User: The target is small nuclear ribonucleoprotein Sm D2.

Target sequence: MDAPDYEFSQGPLRLLATAVQQDKKVLVSLRNTHKLVASVKAFDKHCNMVLENVKEFWYDGEDGNKALRERYTAKMFLRGDSVVLVLHHE

Starting antibody Fv, with heavy (HC) and light (LC) chains each numbered sequentially: VH: QVQLQQSGPELVRPGVSVKISCKGSGYNFTEAFLHWVKQSHAKSLEWIGVFIPPFGLKNYNQKFKGRATMTVDKSSSTAYMELARLTSEDSAIYYCARSDEDLEEGIFKYYWGQGTSVTVSS VL: DIVLTQSPASLAVSLGQRATISCRASESVSFGDINLLNWFQQKPGQPPKLLISAASKQVSGVPARFIGSGSGTDFSLNIHPVEEDDTAMYFCQQFLFMPFTFGGGTKLEIK

In silico complex, binder last:
């Protein structure tokens, strides 16, 4: 899995290529509703990612009483099919 | 029921600032994706920025960066957008919007405030 | 910025007929298998209302006669049968790349 030796400087995967090249954090929304704030160290054309310094956020509990939970993971492999949305974190 | 109530119309002179409020109902309003959108003369929509308080993310459209400031008061469940150095080009309706990612209802739901008319005249 | 070009800018459709609104993006707004494009309806004097999420997903409470389709750069909103209540502006929005952008809008009138 290597970031930017393809046509990634053009097209949608440049979101990930830019994040790697500029060492920018991203917010990743997952299909399970969790959010990740992390650095992208590598990715591929299928949006699989190697992430570092991952803060994971989710809501736990029942409607009306949900609490925001956090978890830290130093390094994570994220499957691309889990990804809904990627935003650059300023 | 997600409801967003915005502050009332503003008539201001060029060069001043305006600060628009957006009060949300519901338990987690200040934990959602909070957007601000400009609509000039009921046609083109321009995204101003998004603020996601729990994740520390603020991202402004470059066109508004340096003039627009988005903030949130969690205790009152109110979002604010301040736009500085107004010109006649800033006369528009300004919307706040909340977006949620909800797998059961659809991936990207939006709830909009009623809009705040800003008129900049000499 | 990703430019969304809607066509037509306006159309008049007889009651019960089909309205088709096109949205073309200047580059793909698909990421993985997700099309990051929404459709909004805005009736006169009202804020926008989400009709279709992620190109084709029906939003709860939206009539089944609103059907979104497309992928990549080419998207459409079909309204069939058109009803009197459908007089509105319709906007597409991409949310893949910041700044998020909207199409220029399509005005639908019932003739």
């Amino acid at each position: 899995m290597d970031a930017p030796d393809y046509e990634f400087s053009q097209g949608p995967l440049r979101l990930l290529a830019t994040a790697v090249q500029q060492d920018k954090k991203v917010l990743v929304s997952l299909r399970n509703t969790h959010k990740l704030v992390a650095s992208v160290k590598a990715f591929d054309k299928h949006c699989n990612m190697v992430l570092e310094n991952v803060k994971e956020f989710w809501y736990d509990g029942e409607d009306g009483n949900k609490a925001l939970r956090e978890r830290y993971t130093a390094k994570m492999f994220l499957r691309g099919d889990s990804v809904v949305l990627v935003l650059h974190h300023e | 029921q997600v409801q967003l109530q915005q502050s009332g119309p503003e008539l201001v002179r060029p060069g001043v600032s305006v600060k628009i409020s957006c009060k949300g109902s519901g338990y987690n309003f200040t934990e959602a994706f909070l957007h601000w959108v400009k609509q000039s003369h009921a046609k083109s929509l321009e995204w101003i920025g998004v603020f996601i308080p729990p994740f520390g993310l603020k991202n402004y459209n470059q066109k508004f960066k340096g003039r627009a400031t988005m903030t949130v008061d969690k205790s009152s469940s109110t979002a604010y957008m301040e736009l500085a150095r107004l010109t006649s080009e800033d006369s528009a309706i300004y919307y706040c919007a909340r977006s949620d990612e909800d797998l059961e209802e659809g991936i990207f739901k939006y709830y909009w405030g009623q809009g705040t008319s800003v008129t900049v005249s000499s | 910025d990703i430019v969304l070009t809607q066509s037509p800018a306006s159309l008049a459709v007889s009651l019960g007929q089909r309205a088709t609104i096109s949205c073309r993006a200047s580059e793909s707004v698909s990421f993985g298998d997700i099309n990051l494009l929404n459709w909004f309806q805005q009736k006169p004097g009202q804020p926008p209302k989400l009709l279709i999420s992620a190109a084709s997903k029906q939003v709860s409470g939206v009539p089944a006669r609103f059907i979104g389709s497309g992928s990549g750069t080419d998207f459409s909103l079909n309204i069939h049968p058109v009803e009197e209540d459908d007089t509105a502006m319709y906007f597409c929005q991409q949310f893949l790349f910041m700044p998020f952008t909207f199409g220029g809008g399509t005005k639908l009138e019932i003739k």

Expert: All structures and binding effects here are computed predictions, not experimental measurements.

User: What happens with HC p.Lys58Arg plus LC p.Glu27Gln and p.Gly32Ile?

Expert: LC Glu27 forms a salt bridge with target Arg14, while HC Lys58 and LC Gly32 graze target Glu90 and Cys47, respectively. The mutant scores far below its parent, the starting design. It has no reliable pose, though losing the charge pair may contribute.

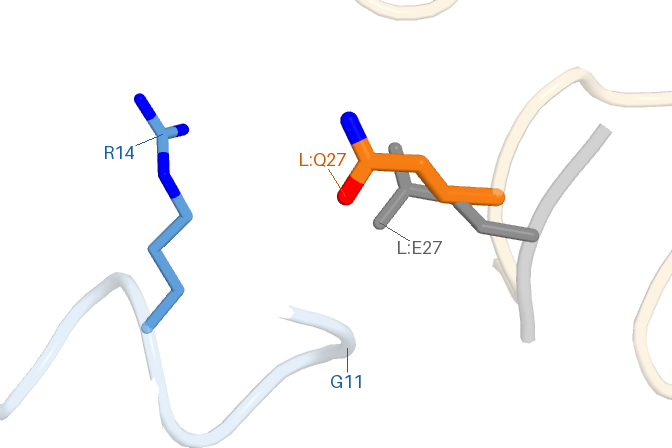
LC p.Glu27Gln beside target Gly11 and Arg14, with the old side chain gray, the new orange and target residues blue. The close-ups each come from a single predicted structure, whose polar contacts are dashed; the text goes by what most predictions agree on, which may be fewer bonds.

User: And HC p.Phe55Tyr with LC p.Glu27Trp, p.Phe31Tyr and p.Ile34Asp?

Expert: HC Phe55 lies against target Leu27, Lys35, Val37 and Phe57. LC Glu27 pairs with target Arg14, LC Ile34 meets target Val84, and LC Phe31 nestles among target Pro12, Leu13, Leu15, Leu16, Cys47, Val83 and Val86. The combination is predicted to be strongly deleterious. Its placement is uncertain, but polar groups plausibly suit these greasy surfaces poorly.

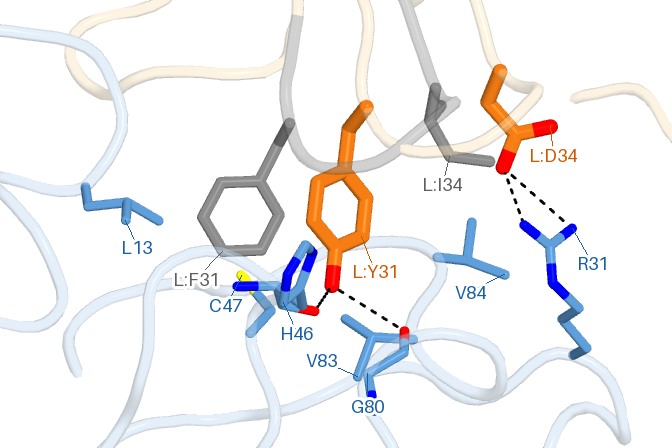
LC p.Phe31Tyr and p.Ile34Asp near target Leu13, Cys47 and Val84.

User: What about LC p.Ser30Leu, p.Leu96Ile and p.Phe97Gln?

Expert: LC Ser30 brushes target Pro12. LC Leu96 and Phe97 cover target Pro12 and Leu15, with the ring also reaching target Arg14. This mutant badly underperforms in silico. Its contacts are unresolved; glutamine may be too polar to replace the ring.

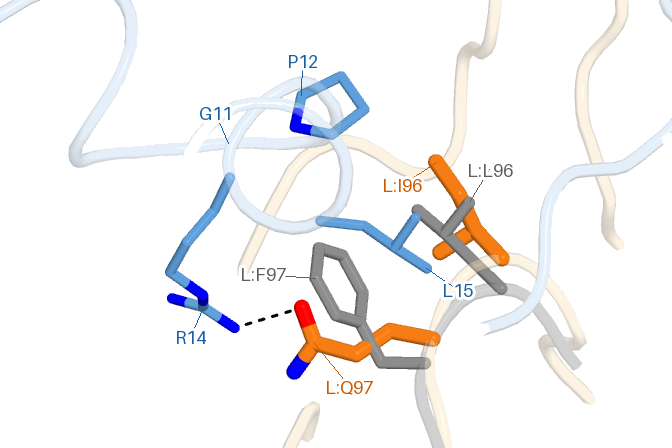
LC p.Phe97Gln and p.Leu96Ile beside target Pro12, Arg14 and Leu15.

User: How do HC p.Tyr27Lys and p.Phe55Met fare with LC p.Phe31Leu and p.Phe97Ile?

Expert: HC Tyr27 skims target Lys66, and the three phenylalanines occupy the patches just described. A weaker binder is expected. No dependable pose emerges, but aliphatic side chains may cover those patches less fully than rings.

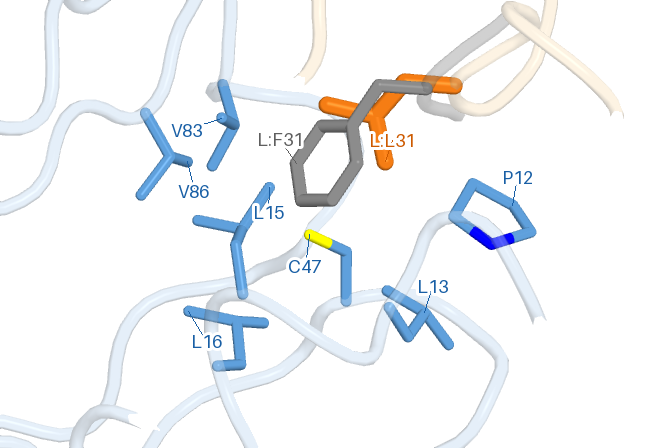
LC p.Phe31Leu among target Pro12, Leu16, Cys47 and Val86.

User: And HC p.Gly56Met, p.Leu57Ile and p.Asn59Arg with LC p.Phe97Asn?

Expert: HC Leu57 rests on target Leu27 and His89, HC Gly56 and Asn59 graze target His89 and His88, and LC Phe97 covers the target helix around Leu15. The modelled interface deteriorates sharply. The geometry is uncertain, although removing the LC ring is again a possible cause.

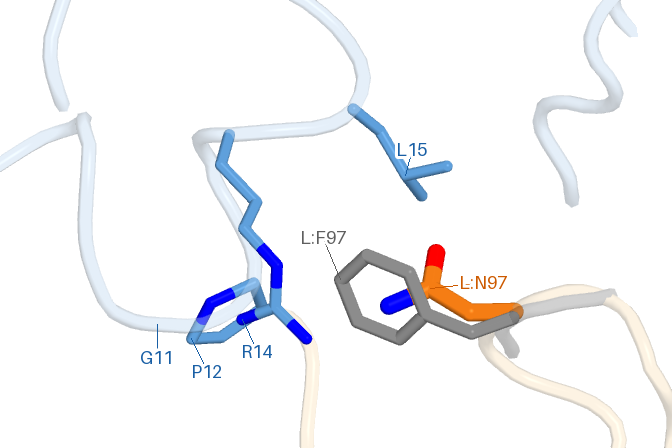
LC p.Phe97Asn, overlaid on the parent's pose, near target Pro12, Arg14 and Leu15.

User: What of HC p.Asn59Gly with LC p.Leu36Ala and p.Leu96Trp?

Expert: HC Asn59 just reaches target His88, LC Leu36 contacts target Leu85, and LC Leu96 touches target Pro12 and Leu15. The mutant scores far below the parent. Without a trustworthy pose, a gap left by alanine and crowding by tryptophan remain guesses.

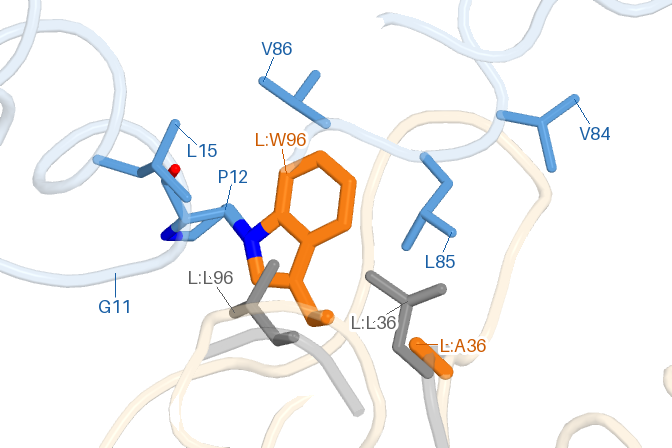
LC p.Leu96Trp and p.Leu36Ala with target Pro12, Leu15 and Leu85.

User: How about HC p.Pro54Glu and p.Leu103Val with LC p.Ser28Pro and p.Phe31Pro?

Expert: HC Pro54 skims target Phe57, Tyr59 and Leu68, and HC Leu103 meets target Thr33. LC Ser28 brushes target Pro12, which lines the pocket holding LC Phe31. Much weaker binding is expected. The complex is poorly defined; two prolines could distort the first LC binding loop while vacating that pocket.

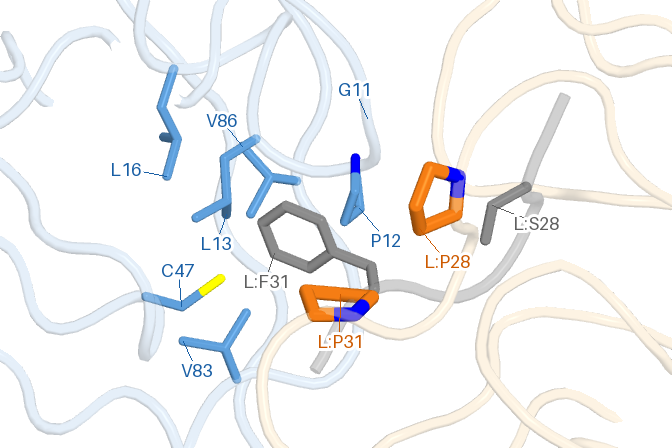
LC p.Phe31Pro and p.Ser28Pro near target Pro12, Leu16 and Cys47.

User: And HC p.Asn59Ile with LC p.Phe31Leu and p.Leu96Ile?

Expert: HC Asn59 borders target His88, while LC Phe31 and Leu96 share target Pro12 and Leu15. These replacements are predicted to be highly deleterious together. No clear pose results, but reshaping two contacts on one helix may spoil the fit.

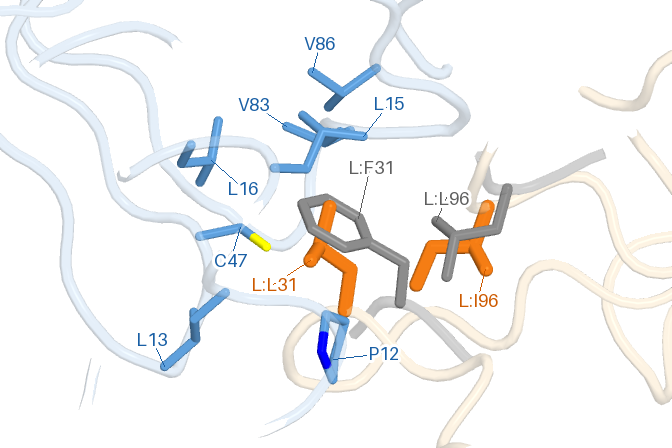
LC p.Phe31Leu and p.Leu96Ile around target Pro12, Leu15 and Cys47.

User: What about HC p.Leu103Arg with LC p.Leu36Met and p.Leu96Trp?

Expert: In order, these leucines touch target Thr33, Leu85, and Pro12 with Leu15. The mutant greatly underperforms in silico. Its contacts cannot be assigned. Both mutants carrying LC Trp96 fare poorly, hinting at limited room, though neither isolates it.

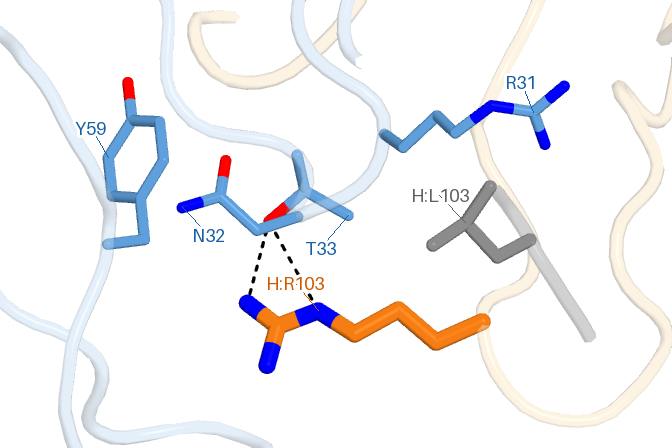
HC p.Leu103Arg near target Arg31, Asn32 and Thr33.

User: What happens with HC p.Glu31Arg, p.Leu57Phe and p.Glu101Asp?

Expert: HC Glu31 hydrogen-bonds to target Tyr59, and HC Leu57 contacts target Leu27 and His89. HC Glu101 hydrogen-bonds to target Ser29 and pairs with target Lys35. The modelled interface improves, and this mutant becomes the parent.

HC Phe57 keeps the leucine's partners and adds target Leu87 and His88. HC Asp101 retains both polar interactions, while HC Arg31 leans on target Tyr59 without hydrogen bonds. Elsewhere, HC Tyr27 gains target Gly64, HC Phe55 loses a backbone hydrogen bond to target His89, and LC Leu96 leaves target Leu15. The new ring's wider coverage may explain the gain, but it is not tested alone.

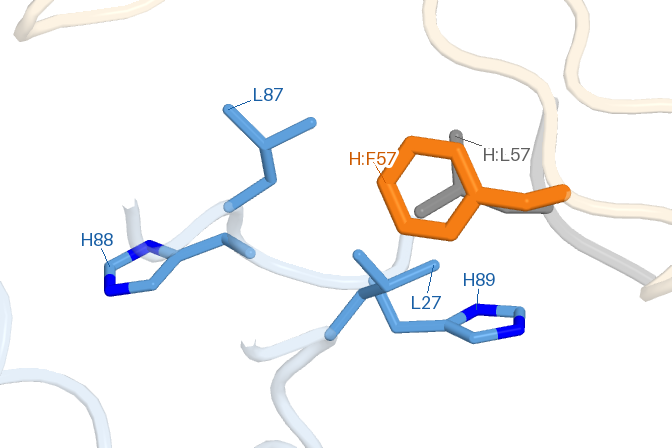
HC p.Leu57Phe among target Leu27, Leu87, His88 and His89.

User: And HC p.Arg31Glu and p.Tyr110Phe with LC p.Ile34Leu?

Expert: HC Arg31 touches target Tyr59, LC Ile34 touches target Val84, and HC Tyr110 has no stable target partner. The mutant scores below the new parent. Contacts at these positions stay the same, so they do not explain the decline.

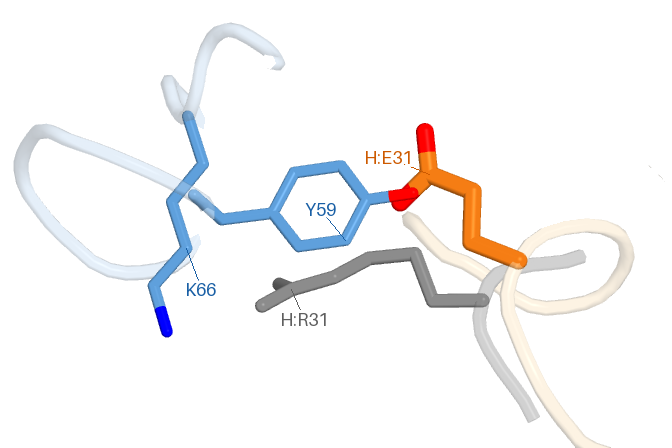
HC p.Arg31Glu beside target Tyr59 and Lys66.

User: How do HC p.Lys58Thr, p.Glu104Asp and p.Gly106Asp fare with LC p.Gly32Asn?

Expert: HC Lys58 and LC Gly32 only graze target Glu90 and Cys47; HC Glu104 and Gly106 make no lasting target contact. This mutant outperforms the parent in silico and takes its place.

LC Asn32 sits against target Cys47 and hydrogen-bonds to the backbone of target Gly80 and Val83. HC Asp106 forms a salt bridge with target Arg31, HC Thr58 bonds backbone to backbone with target Glu90, and HC Asp104 stays unengaged. The added polar contacts probably help, two of them arising where glycine offers no side chain.

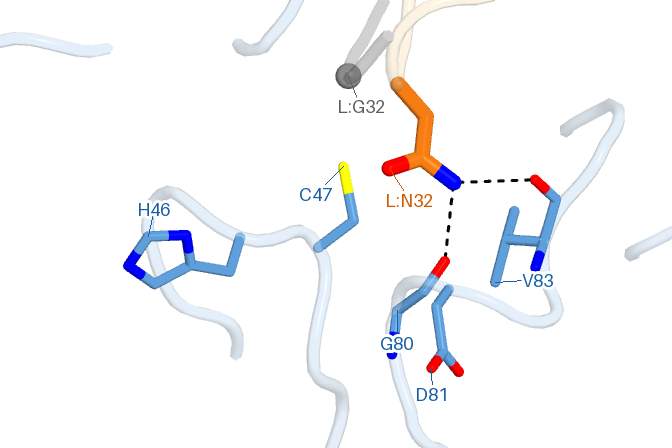
LC p.Gly32Asn near target Cys47, Gly80 and Val83.

User: What of HC p.Thr58Lys and p.Leu103Asp with LC p.Phe31Leu?

Expert: HC Thr58 bonds to target Glu90, HC Leu103 meets target Thr33, and LC Phe31 fills its pocket. The set is predicted to be roughly neutral, so the parent stays.

LC Leu31 retains only target Pro12 and Cys47, and both HC interactions fade. HC Asp106, HC Phe108 and LC Asn32 also lose their links to target Arg31, Val84 and Val83, respectively. These losses leave the neutral outcome unexplained, but leucine appears tolerable in the pocket in this background.

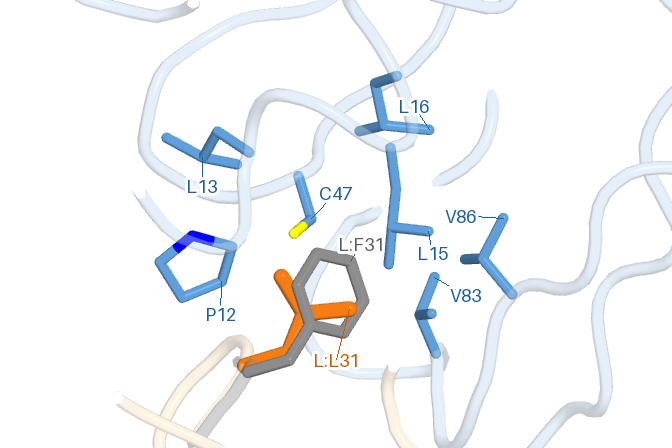
LC p.Phe31Leu with target Pro12, Leu15, Leu16 and Cys47.

User: And HC p.Phe57Ser with LC p.Glu27Tyr and p.Asn32Met?

Expert: HC Phe57 spans target Leu27 and Leu87 through His89, LC Glu27 pairs with target Arg14, and LC Asn32 bonds to the target backbone. The mutant is expected to be a far weaker binder. Its pose is unreliable, but giving up a ring, a charge and a hydrogen-bonding amide together is a plausible cause.

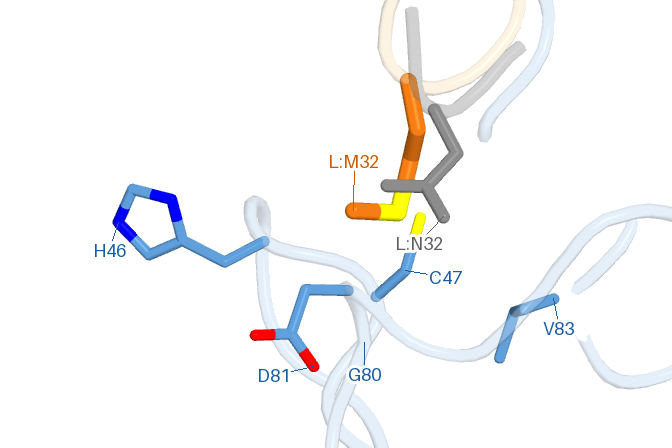
LC p.Asn32Met, overlaid on the parent's pose, near target Cys47, Gly80 and Val83.

User: What about HC p.Asp101Asn with LC p.Phe31Glu and p.Leu96Ile?

Expert: HC Asp101 pairs with target Lys35, LC Phe31 occupies the pocket, and LC Leu96 touches target Pro12. The modelled interface deteriorates severely. No credible arrangement emerges; burying a carboxylate and neutralizing a salt bridge could both be costly.

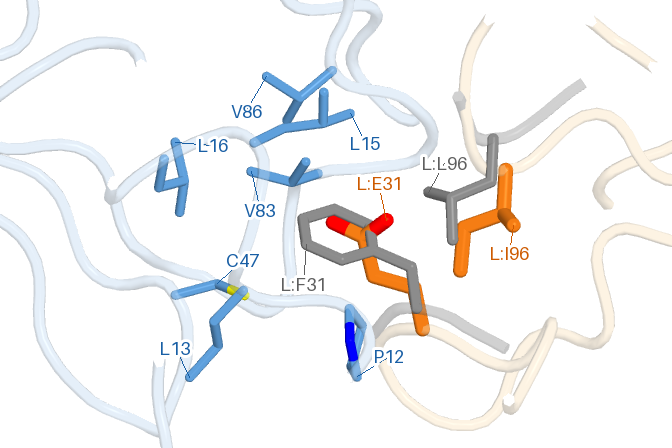
LC p.Phe31Glu and p.Leu96Ile among target Pro12, Leu15 and Val86.

User: How about HC p.Ile52Tyr and p.Asp102Glu with LC p.Ser30Leu?

Expert: HC Ile52 skims target Leu27 and Leu87, LC Ser30 brushes target Pro12, and HC Asp102 lacks a consistent target partner. The mutant scores above the parent and is carried forward.

HC Tyr52 now lies against target Lys35, while HC Glu102 and LC Leu30 add no contacts. The backbone hydrogen bond to target Glu90 shifts from HC Thr58 to HC Tyr60. A ring along the lysine's hydrocarbon stem may account for the gain, though no mutant isolates it.

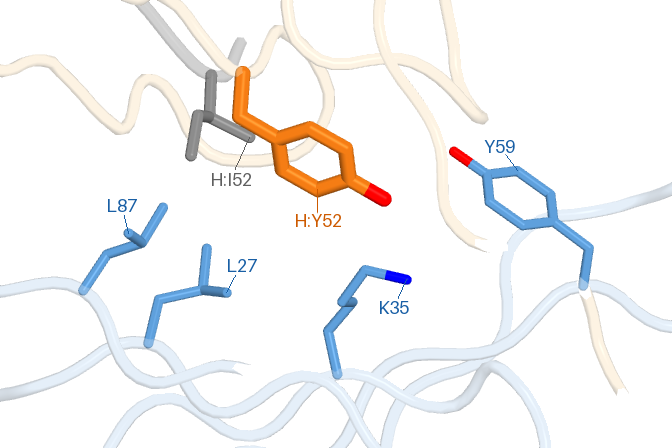
HC p.Ile52Tyr near target Leu27, Lys35 and Leu87.

User: Which design is best overall?

Expert: That last mutant, which scores far above the start and has a confidently predicted interface. It carries HC p.Glu31Arg, p.Ile52Tyr, p.Leu57Phe, p.Lys58Thr, p.Glu101Asp, p.Asp102Glu, p.Glu104Asp and p.Gly106Asp, plus LC p.Ser30Leu and p.Gly32Asn.

Final sequence: VH: QVQLQQSGPELVRPGVSVKISCKGSGYNFTRAFLHWVKQSHAKSLEWIGVFYPPFGFTNYNQKFKGRATMTVDKSSSTAYMELARLTSEDSAIYYCARSDDELDEDIFKYYWGQGTSVTVSS VL: DIVLTQSPASLAVSLGQRATISCRASESVLFNDINLLNWFQQKPGQPPKLLISAASKQVSGVPARFIGSGSGTDFSLNIHPVEEDDTAMYFCQQFLFMPFTFGGGTKLEIK

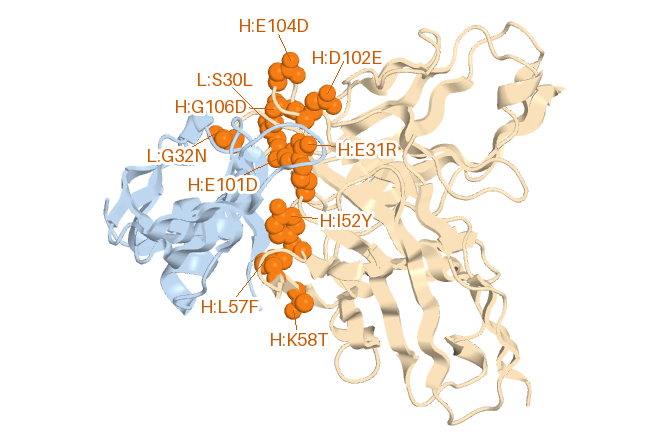
The final complex, with the target pale blue, the binder pale orange and side chains differing from the start as orange spheres.

User: What does this target want from a binder?

Expert: The predictions favor hydrophobic, largely aromatic coverage of two surfaces. LC Phe31, Leu96 and Phe97 gather around target Pro12, with LC Phe31 entering the pocket beside target Cys47. HC Phe33, Tyr52, Phe55 and Phe57 cover the target strands around Leu27, Lys35 and Leu87, joined by LC Met98 and Phe100.

Around these patches, they favor acids at LC Glu27, HC Asp101 and HC Asp106, facing target Arg14, Lys35 and Arg31, and a small amide at LC Asn32 to engage the target backbone.

They disfavor combinations that put polar residues at LC positions 31 or 97, put tryptophan or isoleucine at LC position 96, or neutralize the partners of target Arg14 and Lys35. Because every mutant combines replacements, each single-position preference remains an inference.